The nanobody covered a compact patch on its target, a bacterial thiamine-binding protein of the MTH1187 family. The patch ran from the acidic end of a helix, through a short loop and along a β-strand, with a second acidic helix alongside. Much of what it offered a binder was exposed backbone.

Target sequence: MALLAISVAPGGTGSTSVSEYVAKAIKVATEDGRVKVELGPMFSTLEGEFEDVWEVARKMHLALVEAGAPRIATSIKIDDRRDKESTIESKMSALNSRL

Starting nanobody: QVQLVESGGGSAQPGGSLRLSCAVSGSLYRISARGWFRQAPGKQRELVARIYVEDGKTNYADSVKGRFTISRDNGWNTVYLQSNSLKPEDSAVYYCNVQDVIPERRITNVYWGQGTQVTVSS

This is the structural model for those sequences.
């Protein structure tokens, strides 16, 4: 299991709403159906098999291409822990136990 | 404890048929979709068919349109994949899944079955 945090943003769209482009990318992720999706205010988190989270992230970036964004800034962070299972819940539980 | 159990896999000749079943049990918040995916050796897991609970609409991979049909029972406890006109390229492990939505937490969960092998002779 891997976690992938992703943020996509269009550039050079003038006054076009960034949230419209981001909504299209999020719809791609939830409609793909291979990975768990948790929405966040700055990043969305994907949870699933490494190859699945990577492919869904690629599709989210390409959704902005298909929407006509002339420039796209995508930030990705991957946590691919292979010595034990890591999930959104397990990482949040570990953090919460230290607060 | 959400469990998905596939059945109906096995061997077929080209042009043959198989009917796959997937039963779901356990506590789910709100099922939004049921689906079938497949994975051949060395390939990514790909969508085969999905059915949405809200409106009953379906989505099929182009490679199976006209040959495969997804359906469900009245209670959404079991979904089926009727797989007709099977080809050797349909050989794969078939997984059913469930999308479960928790809107107030902005989470879309996905749960997977263990998979069932479908083998079509070449």
């Amino acid at each position: 299991m891997a976690l992938l945090a992703i943020s996509v943003a269009p550039g050079g769209t003038g006054s076009t709403s960034v949230s419209e482009y981001v909504a299209k990318a999020i719809k791609v992720a939830t409609e793909d159906g291979r990975v768990k999706v948790e929405l966040g205010p700055m990043f969305s988190t994907l949870e699933g098999e490494f190859e699945d989270v990577w492919e869904v992230a690629r599709k989210m970036h390409l959704a902005l291409v298909e929407a006509g964004a002339p420039r796209i800034a995508t930030s990705i962070k991957i946590d691919d822990r292979r010595d034990k299972e890591s999930t959104i819940e397990s990482k949040m539980s570990a953090l919460n136990s230290r607060l | 404890q959400v469990q998905l159990v596939e059945s109906g896999g096995g061997s077929a000749q080209p042009g043959g048929s198989l009917r796959l079943s997937c039963a779901v049990s356990g506590s789910l918040y709100r099922i939004s979709a049921r689906g079938w995916f497949r994975q051949a050796p060395g390939k990514q897991r790909e969508l085969v068919a999905r059915i949405y609970v809200e409106d009953g609409k379906t989505n099929y991979a182009d490679s199976v349109k006209g040959r495969f049909t997804i359906s469900r029972d009245n209670g959404w406890n079991t979904v089926y994949l009727q797989s007709n006109s099977l080809k050797p390229e349909d050989s794969a492990v078939y997984y059913c899944n469930v999308q479960d939505v928790i809107p107030e937490r902005r989470i879309t969960n996905v749960y997977w079955g263990q998979g069932t092998q479908v083998t079509v002779s070449s």

Residues are numbered sequentially along each chain, not by an antibody scheme. All structures and outcomes here were predicted by computer, and none was checked in the laboratory.

At the start, the binder's Arg50, Asn97 and Gln99 hydrogen-bonded to the target's backbone from Thr30 to Gly33. CDR3 lay along the strand, pairing backbone to backbone with target Val37 and Leu39. From the framework, Phe37 and Trp112 rested against target Arg34, while Arg45 formed a salt bridge with target Asp52. Each trial made one edit to the baseline, meaning the best design up to that point.

## Trial 1: Thr108Glu

Thr108Glu, in CDR3, was predicted to be very harmful, and the starting design remained the baseline. The threonine had shared a backbone hydrogen bond with target Val37, but with glutamate the nanobody could not be placed reliably. Glutamate has the same backbone groups, so the likely problem was its charge, brought close to a partly nonpolar spot on an acidic surface.

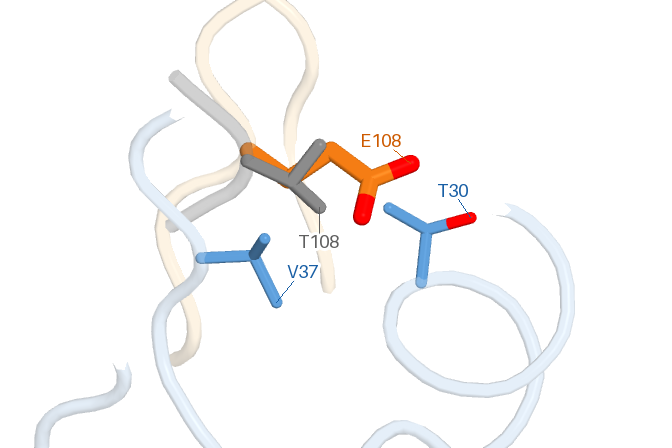
Thr108Glu laid onto the earlier pose near target Thr30 and Val37, with the old side chain in gray, the new one in orange and target residues in blue. In every panel, a dashed line is a polar contact in that particular model; some don't hold up in repeat predictions, and the text doesn't count them.

## Trial 2: Thr108Phe

Thr108Phe came out ahead in the prediction and became the baseline. Phenylalanine kept the backbone bond to target Val37 and added packing against Thr30, Val37 and Leu39. The ring probably helped by covering nonpolar surface between the target's helix and strand.

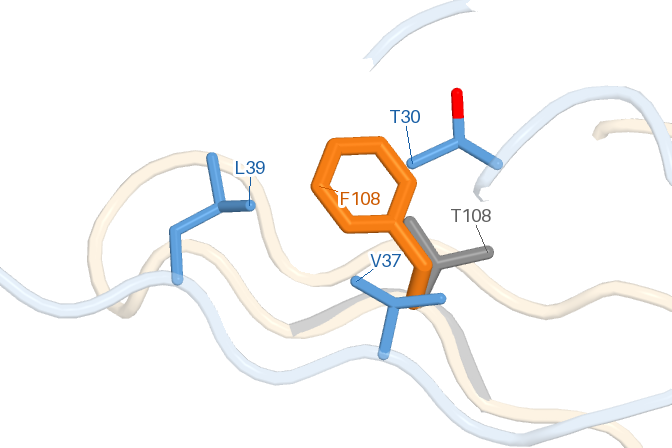
Thr108Phe with target Thr30, Val37 and Leu39.

## Trial 3: Arg106Gly

Arg106Gly, also in CDR3, was predicted to strengthen binding and was carried forward. Glycine gave up the arginine's packing against target Leu39 but kept the backbone hydrogen bond to it. Elsewhere, binder Gln99 lost its bond to target Thr30. These losses do not explain the gain, though glycine's flexibility may have let the loop follow the strand with less strain.

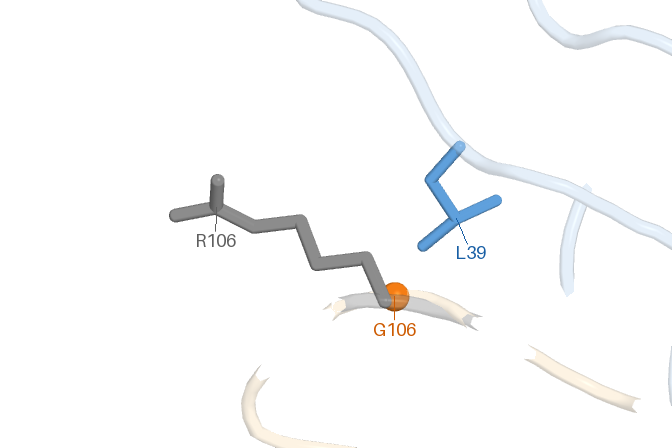
Arg106Gly beside target Leu39.

## Trial 4: Asn97Ser

Asn97Ser, at the base of CDR3, was expected to hurt and was dropped. Asparagine had hydrogen-bonded to the backbone of target Gly33, whereas serine made no lasting contact, probably because it was too short. Binder Gln99 regained its bond to target Thr30, but that did not make up the difference.

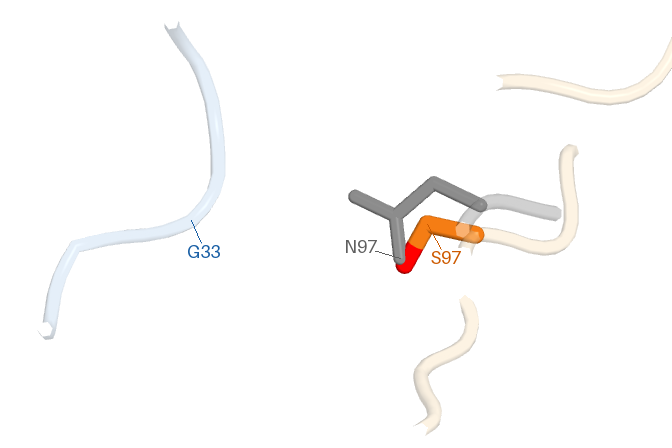
Asn97Ser beside target Gly33.

## Trial 5: Arg50His

With Arg50His in CDR2, the design fell far behind in the prediction, so arginine stayed. It had hydrogen-bonded to the backbone of target Glu31 and Asp32, and the histidine variant had no dependable binding pose. The end of a helix exposes carbonyl oxygens, which suit a long, positively charged donor. Histidine is shorter and mostly neutral, and probably could not fill that role.

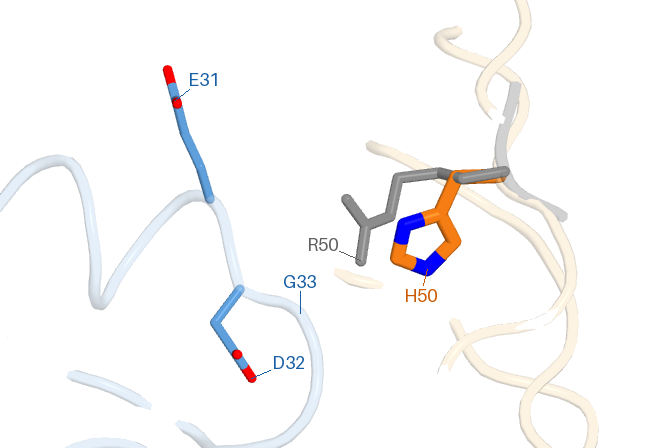
Arg50His laid onto the earlier pose, with target Glu31, Asp32 and Gly33.

## Trial 6: Asn109Lys

The CDR3 edit Asn109Lys was predicted to weaken binding and was not kept. A hydrogen bond to target Lys36 gave way to a glancing contact, plausibly because the two lysines repelled each other. Binder Gln99 and Val110 also stopped packing against target Gly33. New contacts elsewhere, including a bond from binder Tyr52 to the backbone of target Glu31, did not compensate.

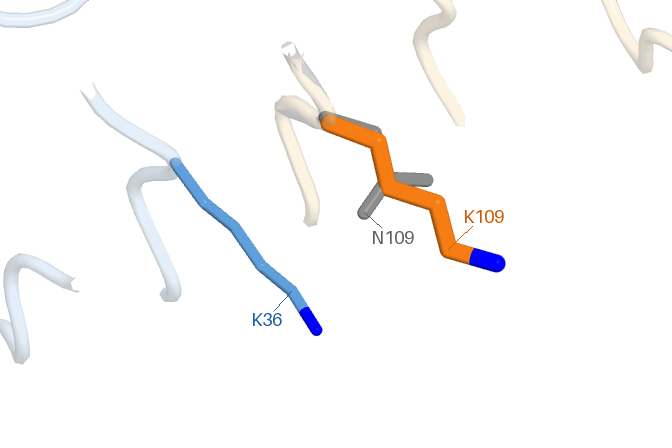
Asn109Lys beside target Lys36.

## Trial 7: Val110Phe

Val110Phe, in CDR3, was expected to hurt badly, and the baseline stood. Like valine, the ring lay against target Gly33 and Val35. However, binder Arg45 lost its salt bridge with target Asp52, and binder Phe37 traded contact with target Arg34 for Gly33. The extra bulk seemed to shift the nanobody at the expense of its framework contacts.

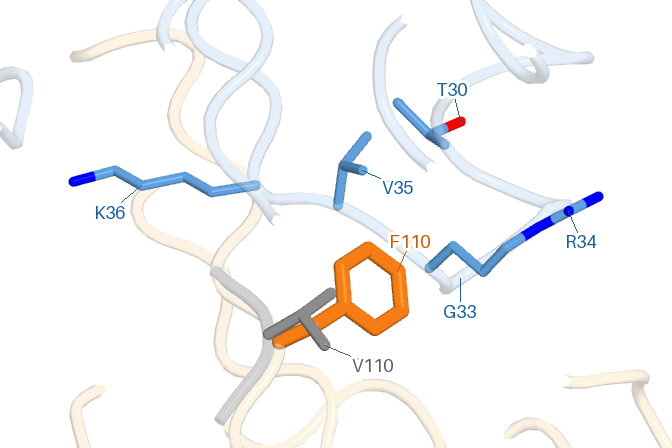
Val110Phe with target Thr30, Gly33, Arg34, Val35 and Lys36.

## Trial 8: Arg50Gln

Arg50Gln was predicted to weaken binding greatly and was discarded. Where arginine had held the backbone of target Glu31 and Asp32, glutamine left the whole pose uncertain. Glutamine can donate hydrogen bonds too, which suggested that the site also depended on arginine's reach, its charge or both.

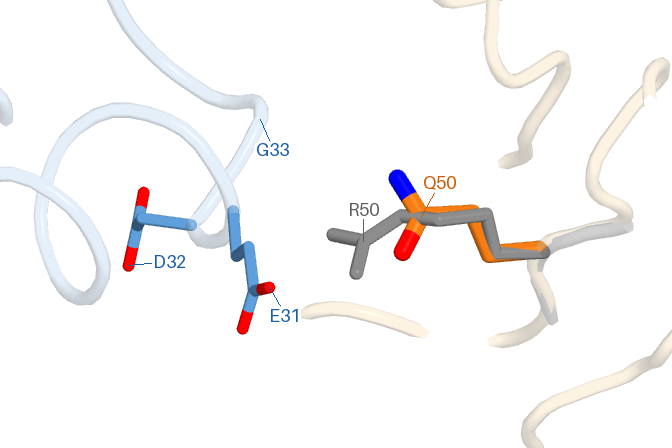
Arg50Gln laid onto the earlier pose, with target Glu31, Asp32 and Gly33.

## Trial 9: Asn97Asp

The prediction put Asn97Asp far behind the baseline, which stayed unchanged. Asparagine had bonded to the backbone of target Gly33, and no convincing complex emerged with aspartate. The two are nearly the same shape, but aspartate replaces the amide donor with a charged oxygen, probably a poor partner for a backbone carbonyl near acidic residues.

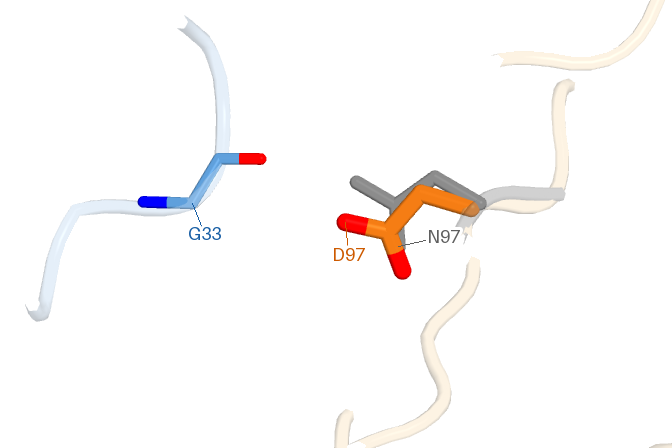
Asn97Asp laid onto the earlier pose, beside target Gly33.

## Trial 10: Asn109Trp

Asn109Trp was predicted to be very harmful and was set aside. Tryptophan packed against target Lys36 in place of the hydrogen bond. Binder Gln99 regained its bond to target Thr30 but lost its packing against Gly33. Together with the lysine result, this suggested that a small, neutral polar residue suited the position, although the contacts hardly explain so large a drop.

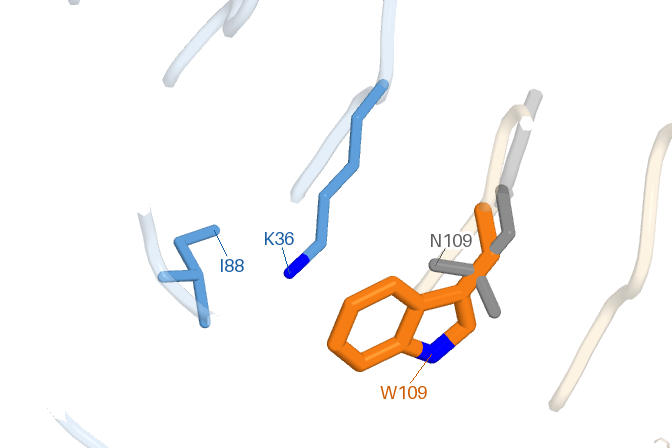
Asn109Trp with target Lys36 and Ile88.

## Trial 11: Phe108Val

Phe108Val came out behind in the prediction, so phenylalanine was retained. Valine preserved the backbone bond to target Val37 and the contact with Thr30, but no longer packed against Val37 or Leu39. Being hydrophobic was apparently only part of the requirement, since the side chain also had to span the patch.

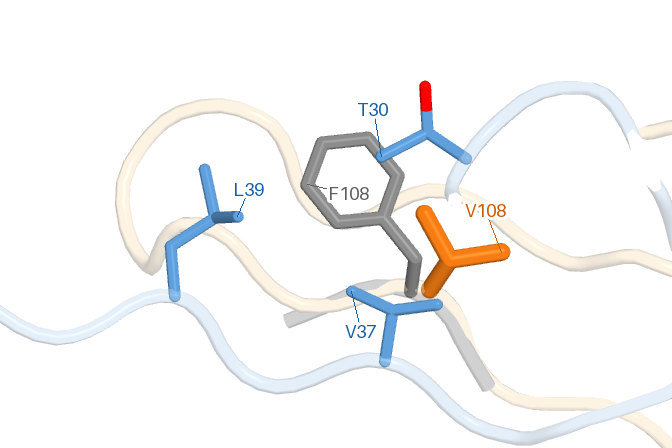
Phe108Val with target Thr30, Val37 and Leu39.

## Trial 12: Tyr52Trp

Tyr52Trp, in CDR2, was expected to help, and it joined Phe108 and Gly106 in the baseline. Tyrosine had made no consistent contact, whereas tryptophan rested against target Glu31. Binder Phe37 gained packing against target Gly33, and binder Gln99 recovered its bond to target Thr30. That bond had also returned in several losing variants, so the larger ring's reach to Glu31 was the likelier source of the gain.

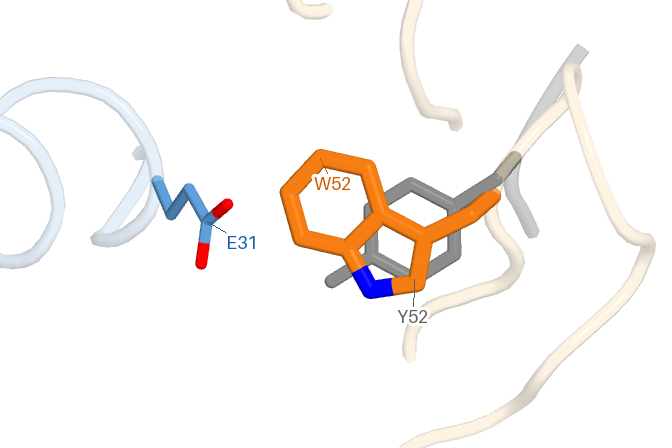
Tyr52Trp beside target Glu31.

## Trial 13: Val110Tyr

Val110Tyr was predicted to weaken binding sharply and was not adopted. Tyrosine added a hydrogen bond to the backbone of target Thr30 and still touched Gly33, but lost valine's packing against Val35. Binder Gln99 also lost its packing against target Gly33. The new bond apparently could not offset a poor fit in a tight space.

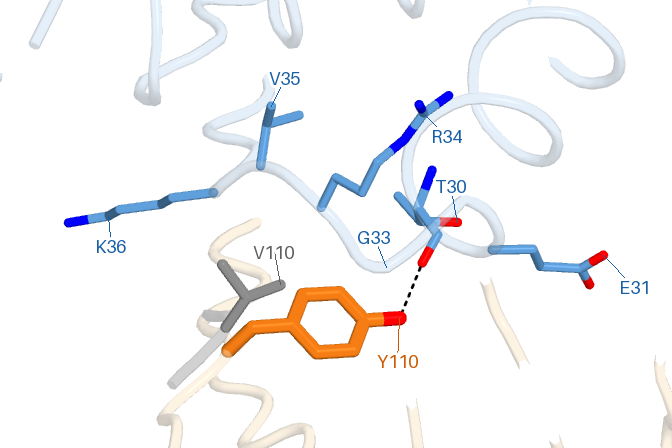
Val110Tyr with target Thr30, Glu31, Gly33, Arg34, Val35 and Lys36.

## Trial 14: Val110Phe

Val110Phe, now made alongside Trp52, again came out far behind in the prediction, and valine stayed. Packing against target Gly33 and Val35 persisted, but binder Phe37 came away from target Arg34. Binder Arg45 lost both its backbone hydrogen bond to Arg34 and its salt bridge with target Asp52. As before, the damage appeared away from the edited residue.

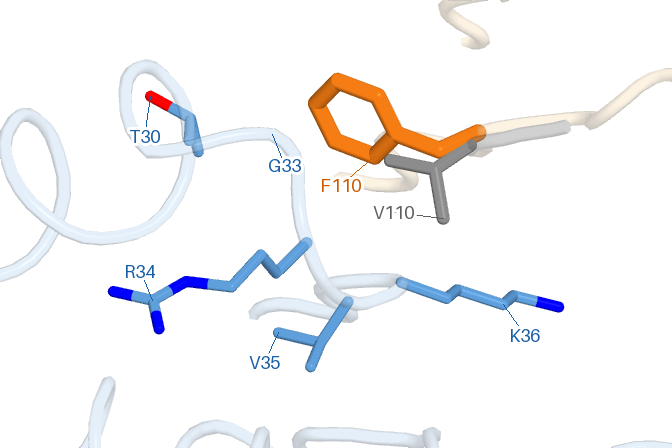
Val110Phe among target Thr30, Gly33, Arg34, Val35 and Lys36.

## Trial 15: Asn97Asp

Asn97Asp, repeated on the Trp52 baseline, was still expected to hurt severely and was rejected. Replacing the amide that bonded to target Gly33 once more left no trustworthy pose. The added packing in CDR2 did not seem able to offset a negative charge here.

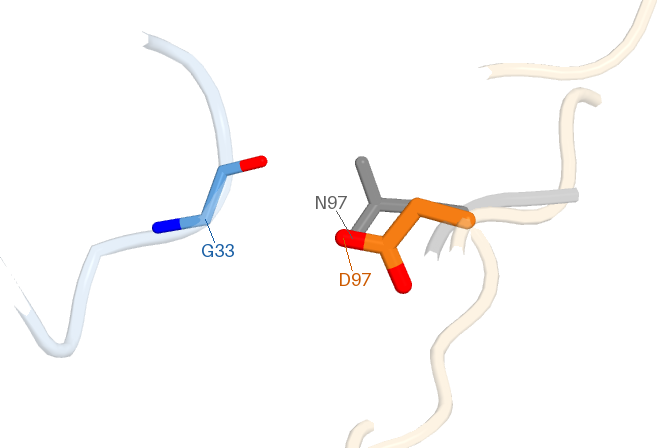
Asn97Asp overlaid on the earlier pose, next to target Gly33.

## Trial 16: Asn97Tyr

Asn97Tyr was predicted to be harmful, leaving the baseline as it was. Tyrosine lay against target Gly33 without making asparagine's hydrogen bond. Binder Arg45 also lost its backbone bond to target Arg34, and binder Gln99 its packing against Gly33. Smaller, larger and acidic replacements had all fallen behind, pointing to a need for a donor of asparagine's length.

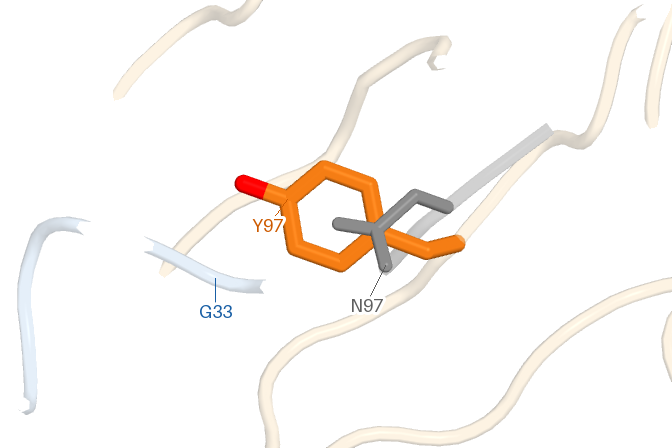
Asn97Tyr beside target Gly33.

## Trial 17: Ile107Asp

Ile107Asp, in CDR3, landed far behind in the prediction and was not carried forward. In the baseline, isoleucine only brushed target Lys36 and Val37, yet with aspartate the complex could not be modelled with confidence. Such light contacts do not account for the result. Aspartate favors β-strands much less than isoleucine and may have disturbed the backbone pairing on either side, or been repelled by target Glu38.

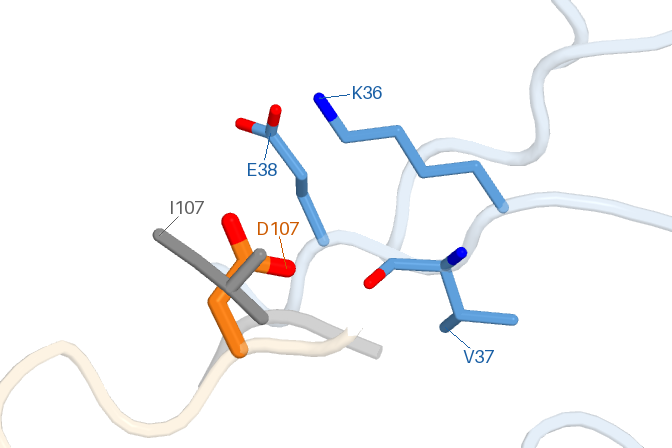
Ile107Asp laid onto the earlier pose, with target Lys36, Val37 and Glu38.

## The resulting design and its interface

The best design carried Tyr52Trp + Arg106Gly + Thr108Phe. It came out far ahead of the starting nanobody in the prediction, with a confidently modelled interface.

Final nanobody: QVQLVESGGGSAQPGGSLRLSCAVSGSLYRISARGWFRQAPGKQRELVARIWVEDGKTNYADSVKGRFTISRDNGWNTVYLQSNSLKPEDSAVYYCNVQDVIPERGIFNVYWGQGTQVTVSS

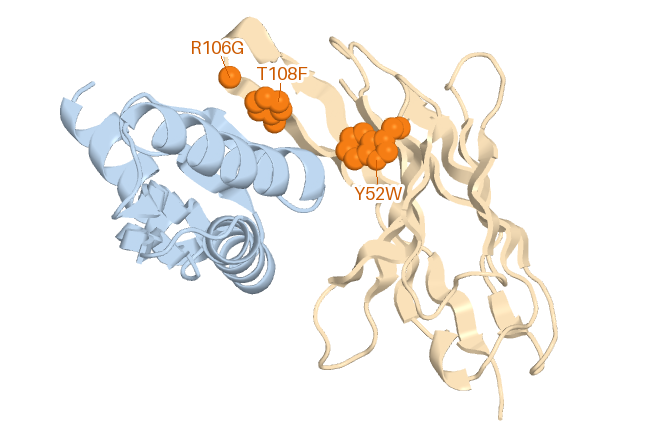
The whole final complex, with the target in pale blue, the binder in pale orange and the side chains changed by Tyr52Trp + Arg106Gly + Thr108Phe as orange spheres.

The predictions favored a binder that satisfied this target's exposed backbone. At the helix end and loop, that meant a long, positive arginine at binder position 50 and a neutral asparagine at 97. Along the strand, it meant backbone pairing from positions 106 and 108, with glycine sufficient at 106. Aromatic rings were favored where there was open surface to cover, as with Phe108 over target Thr30, Val37 and Leu39, and Trp52 against target Glu31.

Elsewhere the predictions favored compact side chains: a polar asparagine at binder position 109 and a nonpolar valine at 110. Valine left the framework's Phe37, Arg45 and Trp112 seated around target Arg34 and Asp52. The changes they most strongly disfavored were replacing Arg50, putting large rings at 109 or 110, and bringing a negative charge to this acidic surface at 97, 107 or 108.